An antibody loop that settles onto a helical surface must satisfy two kinds of chemistry at once. Nonpolar side chains need a partner of complementary shape, while the polar groups among them need some replacement for the water they lose. The site considered here, on a STAS domain-containing protein from Planctomycetaceae, posed this problem to a 117-residue nanobody by presenting aromatic, aliphatic and charged groups side by side.

The target sequence was: MAPTKKPDILTQDGVTIVEFGPTFERISEDSIPAASEALIQAAGGENSKVVIDLSQTQFFGSSFIEALFRGWNKLKTRPDAAFVLCGLTDYCREVLEVTNLNRLWPTYPDRATAINALAKPT

The starting nanobody was: QVQLQESGGGLVQAGGSLRLSCAASGSISNLNLMGWYRQAPGKQRELVAVILRDIPVYADSVKGRFTISRDNAKNTVYLQMDSLRPEDTAVYYCNAVNLLNLRLHYWGQGTQVTVSS

The predicted pose of the binder on its target:
């Protein structure tokens, strides 16, 4: 039996992208170990600027938000750190808006827009 | 229905400390995400610190100076504020959210914190 597929970790223009592919349409409890590992790996990786691509995700629960917190807490100790989300579907966007976490983590309509924003000096 | 009541605000000199408390009228065990926000005159409400289970997250402007904690047995969340600065002056609001049912989210009435130079 194969384990849950891991998110892809990519690099473009000095930005790390964590891509939650189609197997993460619903980020359920059995997907959290893989999701958390990928977020921690990206936060400790080569680049201090991380884009989290959720364009294929329709649902996540509180355990995924915990994984995001852990990833962000690791990343934010680094100089010029940035932790942003892109491609949010309606439900996922509502979660961030109601919780006001969209004020902590900027959100962008797509990966290209996010990468372009992070490639510029702040 | 949960009601949130903040306390512990007041006037303090720069470099001083305050501890804010947010007491809930009911159990907070199903309110997964709790935290503190602040609003200075003429500014938007901003995140100060939030805690999910035992994992806190802080705004950059308060990191290392503020500590959030929660005590589910007392239905209370706390914000310990050390090394206060005049720019910390604001009304501080407690917030609580059930992440499984986003309609269940609550704000307190706010407590004024004023830091004089």
């Amino acid at each position: 039996m194969a384990p849950t597929k891991k998110p892809d970790i990519l690099t473009q223009d000095g930005v790390t992208i964590v891509e939650f592919g189609p197997t993460f349409e619903r980020i359920s409890e059995d997907s959290i170990p893989a999701a958390s590992e990928a977020l921690i790996q990206a936060a400790g990786g080569e680049n201090s600027k991380v884009v989290i691509d959720l364009s294929q995700t329709q649902f996540f629960g509180s355990s995924f938000i915990e994984a995001l917190f852990r990833g962000w807490n690791k990343l934010k100790t680094r100089p010029d750190a940035a932790f942003v989300l892109c491609g949010l579907t309606d439900y996922c966007r509502e979660v961030l808006e109601v919780t006001n976490l969209n004020r902590l983590w900027p959100t962008y309509p797509d990966r290209a827009t996010a990468i372009n924003a992070l490639a510029k000096p702040t | 229905q949960v009601q949130l009541q903040e306390s512990g605000g007041g006037l303090v000199q720069a470099g001083g400390s305050l501890r804010l408390s947010c007491a809930a009228s009911g159990s907070i065990s199903n309110l997964n995400l709790m935290g503190w926000y602040r609003q200075a005159p003429g500014k938007q409400r901003e995140l100060v610190a939030v805690i999910l289970r035992d994992i806190p997250v802080y705004a950059d402007s308060v990191k290392g100076r503020f500590t959030i904690s929660r005590d589910n047995a007392k239905n209370t969340v706390y914000l310990q504020m050390d090394s206060l600065r005049p720019e910390d002056t604001a009304v501080y609001y407690c917030n609580a959210v059930n992440l499984l049912n986003l309609r269940l989210h609550y704000w307190g009435q706010g407590t004024q914190v004023t830091v004089s130079s």

All structures and binding changes were computed, and none was measured in the laboratory. Residues are numbered sequentially along each chain, without an antibody numbering scheme.

In the starting model, the binder's Leu33, Val50, Leu52, Ile55 and Val57 surrounded target Phe69, and binder Arg53 formed a salt bridge with target Glu66. CDR3 lay against target residues including Ser62, Ile65 and Val98, while framework Tyr37 hydrogen-bonded to the backbone of target Thr99. Each step altered the working design, the best one found so far, and was judged against it.

With Asn30Ser in CDR1, predicted binding stayed about where it was. Neither side chain made a steady contact with the target, so the exchange of one small polar group for another had little to act on. The working design kept Asn30.

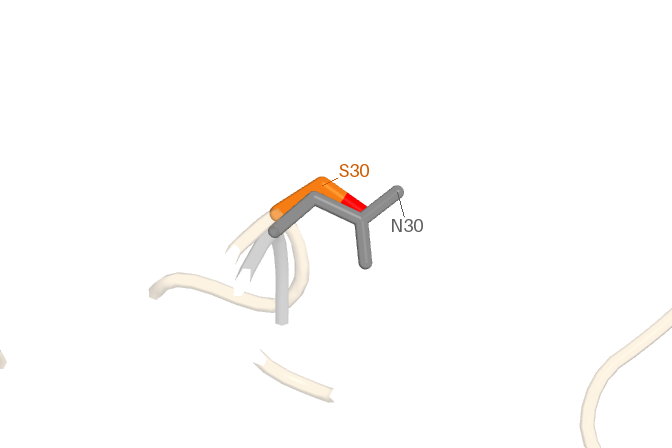
Asn30Ser, with no target residue near enough to draw; in the close-ups the old side chain is gray, the new one orange and target residues blue. Each close-up shows one of several predicted models, with close polar atoms joined by dashes; the discussion ignores those that don't recur across predictions.

The complex bearing Leu99Met in CDR3 was predicted to be far looser than that of the working design. Methionine reached the same target residues as leucine, Ser62 and Ile65. Elsewhere, binder Arg103 gained a salt bridge to target Glu94, but the hydrogen bond from binder Tyr37 to the target backbone was lost. The flexible, unbranched chain may have been a poorer fit than leucine, which was retained.

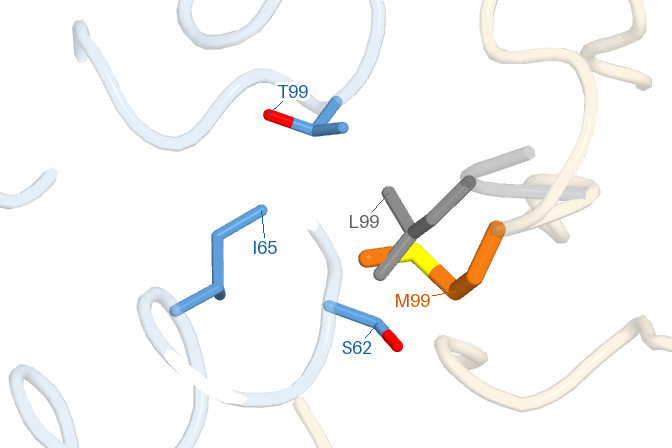
Leu99Met, with target Ser62, Ile65 and Thr99.

Leu52Phe, in CDR2, made the modelled nanobody hold the target much less tightly. Leucine had spanned target Ile65, Glu66 and Phe69, whereas the ring gave up Ile65 for Ser62. The backbone hydrogen bond from binder Pro56 to target Asn73 also disappeared, suggesting that the added bulk displaced the loop. The substitution was dropped.

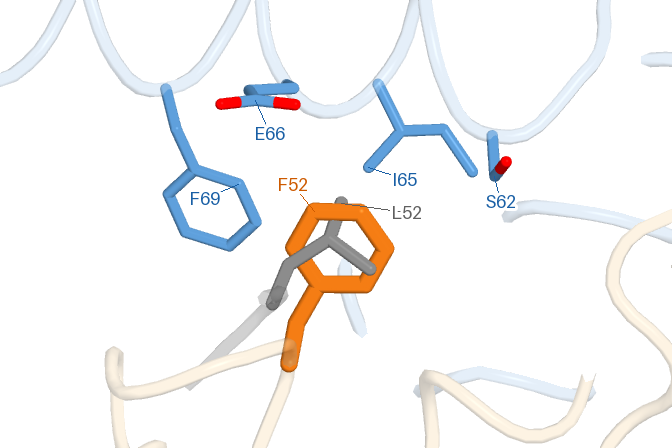
Leu52Phe, with target Ser62, Ile65, Glu66 and Phe69.

Asn30Gly/Ala59Ile was predicted to improve binding, and the pair entered the working design. Position 30 remained out of contact, while Ile59, in CDR2, grazed target Leu104, which alanine had not steadily reached. Framework Leu47 also met that leucine, and binder Tyr37 gained a hydrogen bond to target Asn100, although binder Arg45 lost its backbone bond to target Arg103. Better cover of a nonpolar patch was a plausible cause, but this step alone could not apportion the credit.

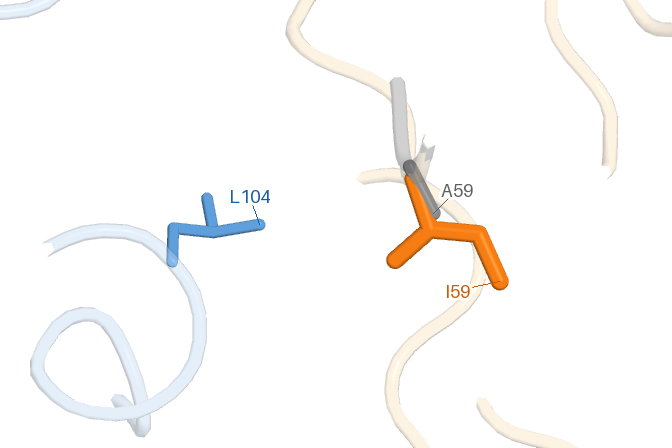
Ala59Ile, with target Leu104.

The predicted effect of Val50Ile/Pro56His, both in CDR2, was to weaken binding greatly. Isoleucine still lay against target Phe69, but histidine made no steady contact, and the backbone bond from position 56 to target Asn73 was gone. Either crowding beside the phenylalanine or loss of proline's restraint on the loop could have been responsible. Neither substitution was kept.

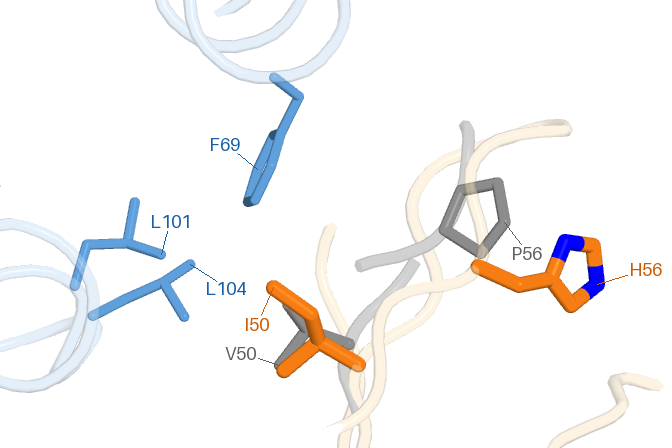
Val50Ile/Pro56His, with target Phe69, Leu101 and Leu104.

Owing to Asn32Gln in CDR1, the modelled complex weakened. Both amides only brushed target Ser62, and binder Val97 actually gained contact with target Thr99. The contacts did not explain the loss, and Asn32 stayed.

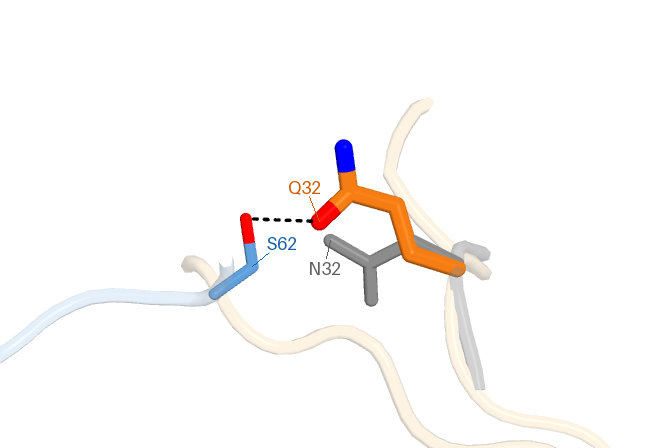
Asn32Gln, with target Ser62.

When Leu52Ile was made, predicted binding fell sharply. The nanobody shifted on the target, and both position 52 and binder Leu33 lost hold of target Phe69. New hydrogen bonds from binder Arg53 to target Ser62 and Ser63 did not compensate. Since an isomer had now fared as poorly as an aromatic ring, the position appeared to depend on leucine's particular shape, and leucine remained.

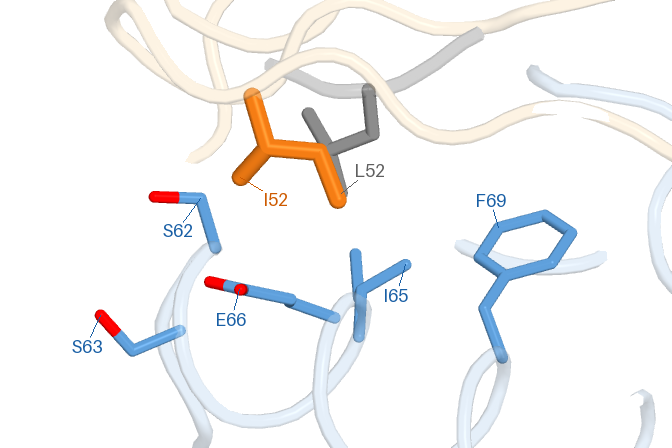
Leu52Ile, with target Ser62, Ser63, Ile65, Glu66 and Phe69.

With Ile55Val in CDR2, the complex was expected to be tighter, and valine was carried forward. Though shorter by one carbon, it preserved the contacts with target Glu66, Phe69 and Arg70. Binder Leu47 replaced Tyr37's hydrogen bond to target Asn100 with a nonpolar contact, and the backbone of binder Leu99 bonded to target Tyr91. The smaller side chain may have let the loop seat more comfortably, even though binder Asp54 now lay near the like charge of target Glu66.

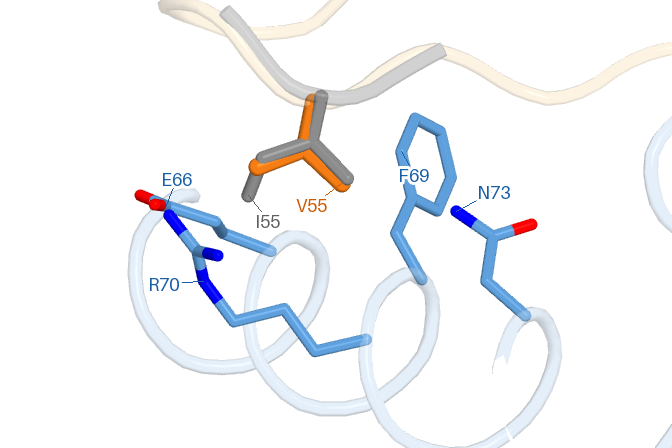
Ile55Val, with target Glu66, Phe69, Arg70 and Asn73.

Val57Asp/Tyr58Gln, in CDR2, left the nanobody gripping far less tightly in the prediction. Valine had nestled among target Phe69, Trp72 and Leu104. Aspartate hydrogen-bonded to Trp72 and formed a salt bridge with target Lys76, but abandoned Leu104, while Gln58 lost tyrosine's light contacts with Lys76 and Leu104. The new polar bonds may not have repaid the cost of stripping water from a carboxylate, although either substitution could have contributed. Both were discarded.

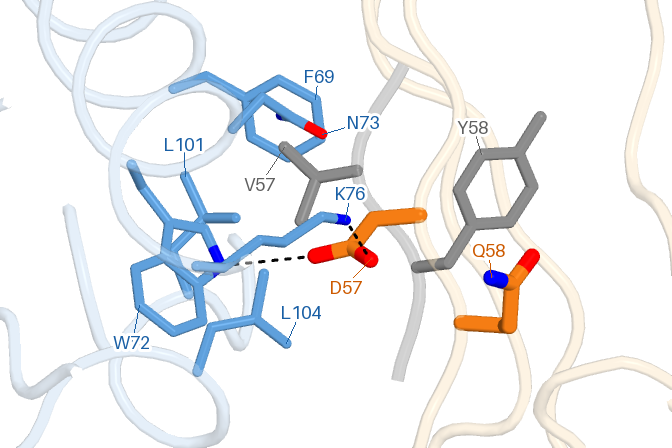
Val57Asp/Tyr58Gln, with target Phe69, Trp72, Asn73, Lys76, Leu101 and Leu104.

Val55Tyr was predicted to impair binding severely. Tyrosine kept target Glu66 and Arg70 but lost Phe69, as did binder Leu33, and binder Leu47 came away from target Asn100 and Leu104. Valine, which was retained, had now outperformed two larger residues, as would be expected if space against the helix were limited.

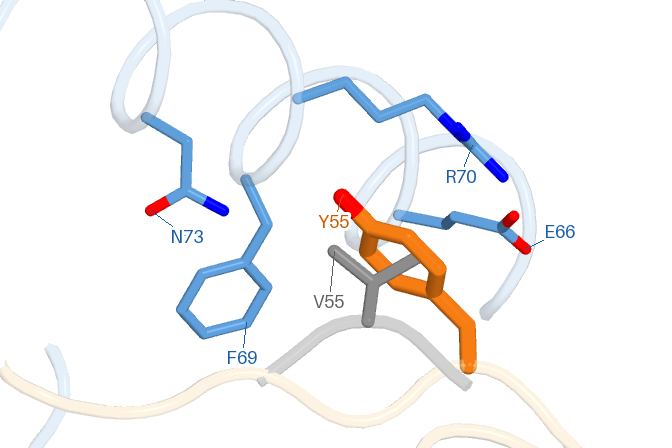
Val55Tyr, with target Glu66, Phe69, Arg70 and Asn73.

What the reversion Ile59Ala did to computed binding was weaken it, so isoleucine stayed. Both residues lay at the very edge of target Leu104, and the backbone bond from binder Leu99 to target Tyr91 was lost. This comparison isolated position 59 and indicated that isoleucine had contributed to the earlier paired gain, although such slight contact did not establish how.

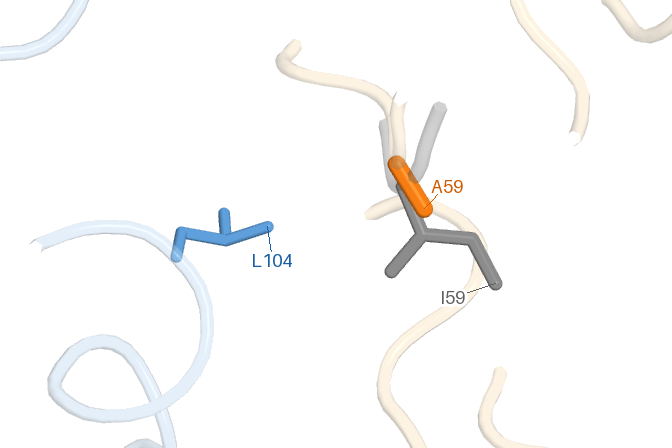
Ile59Ala, with target Leu104.

As a result of Val57Asn/Leu100Gln, the predicted complex weakened greatly. Asn57 hydrogen-bonded to target Trp72 and Lys76 and still touched Leu104, but it left Phe69. In CDR3, Gln100 only skimmed target Ser62, where leucine had also skimmed Gly61 and Tyr91. A neutral polar group at position 57 had thus accompanied a large loss just as a charged one had, though again with a second substitution present. The pair was set aside.

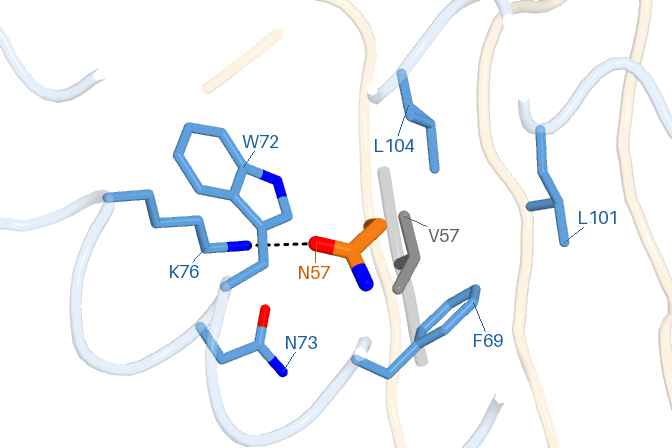
Val57Asn, with target Phe69, Trp72, Asn73, Lys76, Leu101 and Leu104.

With Leu100Asp alone, predicted binding rose, and aspartate joined the working design. In place of leucine's glancing contacts, it sat against target Ser62 and hydrogen-bonded to both its side chain and its backbone. That serine lies at the start of a helix, where exposed backbone NH groups commonly favor a short carboxylate. This match probably outweighed the loss of the bond between binder Leu99 and target Tyr91, and glutamine had formed no such bonds.

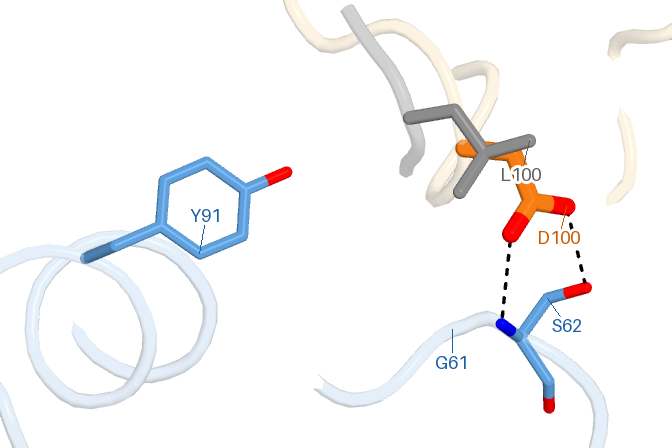
Leu100Asp, with target Gly61, Ser62 and Tyr91.

The modelled complex carrying Leu99Thr was likely looser. The binder's new threonine touched target Ile65 but no longer Ser62, and the neighboring Asp100 lost its hydrogen bonds to that serine. Leucine, which stayed, seemed to fit better than either a shorter or a more flexible residue, and may also have helped to position the aspartate.

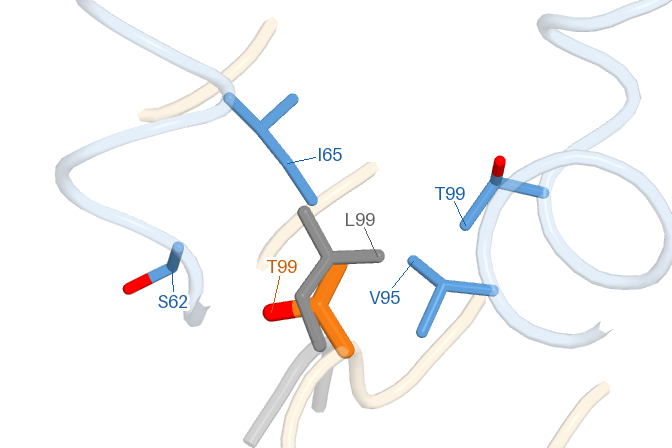
Leu99Thr, with target Ser62, Ile65, Val95 and Thr99.

Put simply, Val57Phe made the modelled nanobody bind much less tightly. The ring touched target Phe69 and Asn73 but lost Trp72 and Leu104, while binder Leu33 and Tyr37 lost close contact with target Thr99. Nonpolar character was evidently insufficient, and the recess that held valine was probably too small for a ring. Val57 was kept.

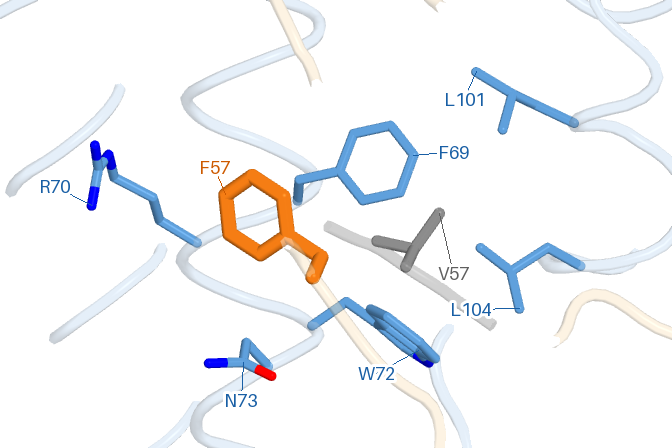
Val57Phe, with target Phe69, Arg70, Trp72, Asn73, Leu101 and Leu104.

Asp54Tyr/Tyr58His, in CDR2, was expected to impair binding and was not adopted. Aspartate had lain close to target Glu66 but had also formed a salt bridge with target Arg70, and tyrosine made no steady contact at all. His58 stayed marginally in touch with target Lys76 and lost Leu104. The salt bridge may have been worth more than the repulsion cost, but the two substitutions were not separated.

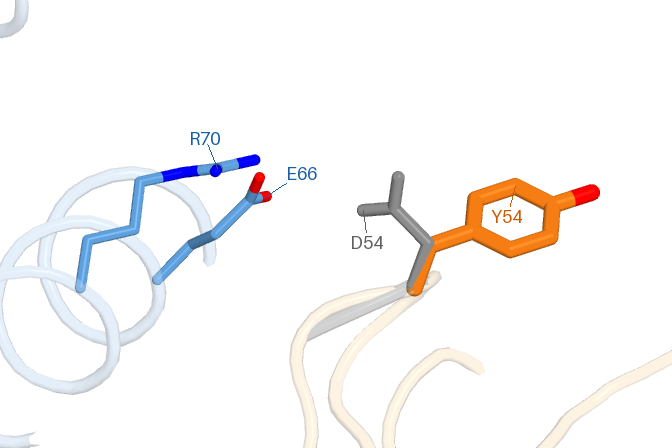
Asp54Tyr, with target Glu66 and Arg70.

The effect of Leu102Ile in CDR3 was to leave predicted binding essentially as it was. Isoleucine kept the contact with target Val95 and added Glu94. This position seemed more tolerant of altered branching than position 52, but with no clear gain, leucine remained.

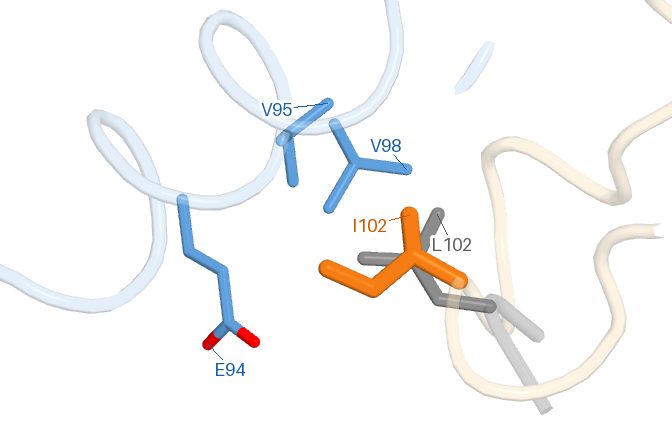
Leu102Ile, with target Glu94, Val95 and Val98.

Owing to Leu33Ile/Arg53Gly, the computed complex weakened markedly. Ile33, in CDR1, retained the contacts with target Phe69 and Thr99. Gly53, in CDR2, made none, forfeiting arginine's salt bridge to target Glu66 and its hydrogen bond to Ser62. That loss was the more obvious explanation, although an effect of Ile33 could not be excluded. Neither substitution was kept.

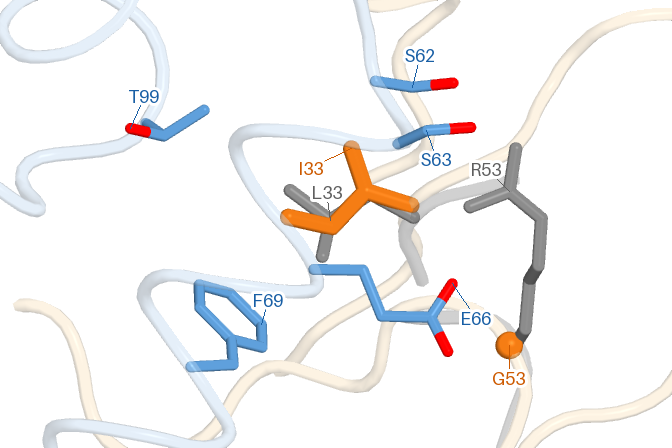
Leu33Ile/Arg53Gly, with target Ser62, Ser63, Glu66, Phe69 and Thr99.

The best design overall carried Asn30Gly/Ile55Val/Ala59Ile/Leu100Asp. It was predicted to bind far better than the starting nanobody, with a confidently modelled interface.

Its sequence was: QVQLQESGGGLVQAGGSLRLSCAASGSISGLNLMGWYRQAPGKQRELVAVILRDVPVYIDSVKGRFTISRDNAKNTVYLQMDSLRPEDTAVYYCNAVNLDNLRLHYWGQGTQVTVSS

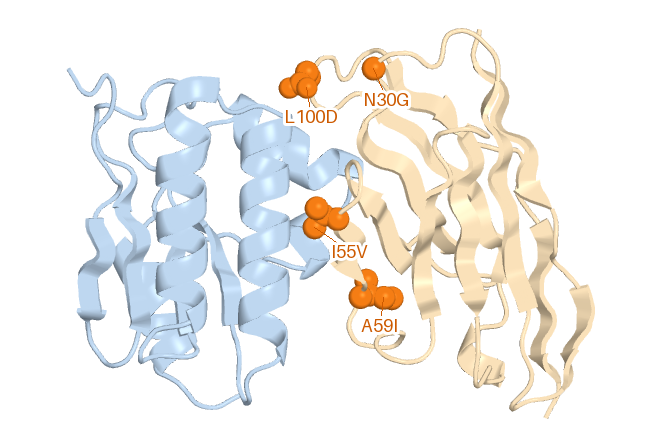
The whole final complex, with the target pale blue, the binder pale orange and side chains that differ from the start as orange spheres.

The predictions favored a close aliphatic fit around target Phe69 and the adjoining Ile65, Trp72 and Leu104. On the binder, this meant leucine at 52 and 99, valine at 55 and 57, and isoleucine at 59, supported by the original Leu33 and Val50. At the polar margin they favored Asp100 against target Ser62. On the weaker evidence of paired substitutions, they also favored keeping binder Arg53 opposite target Glu66, Asp54 opposite Arg70, and Pro56 beside Asn73. Binder positions 30 and 102 tolerated conservative exchanges.

The changes to avoid, according to the models, were aromatic rings at binder positions 52, 55 and 57, differently shaped substitutes for leucine at 52 and 99, a longer amide at 32, and probably polar groups at 57. A new hydrogen bond accompanied a predicted gain where it replaced a glancing contact, but did not rescue designs that had loosened their hold on target Phe69.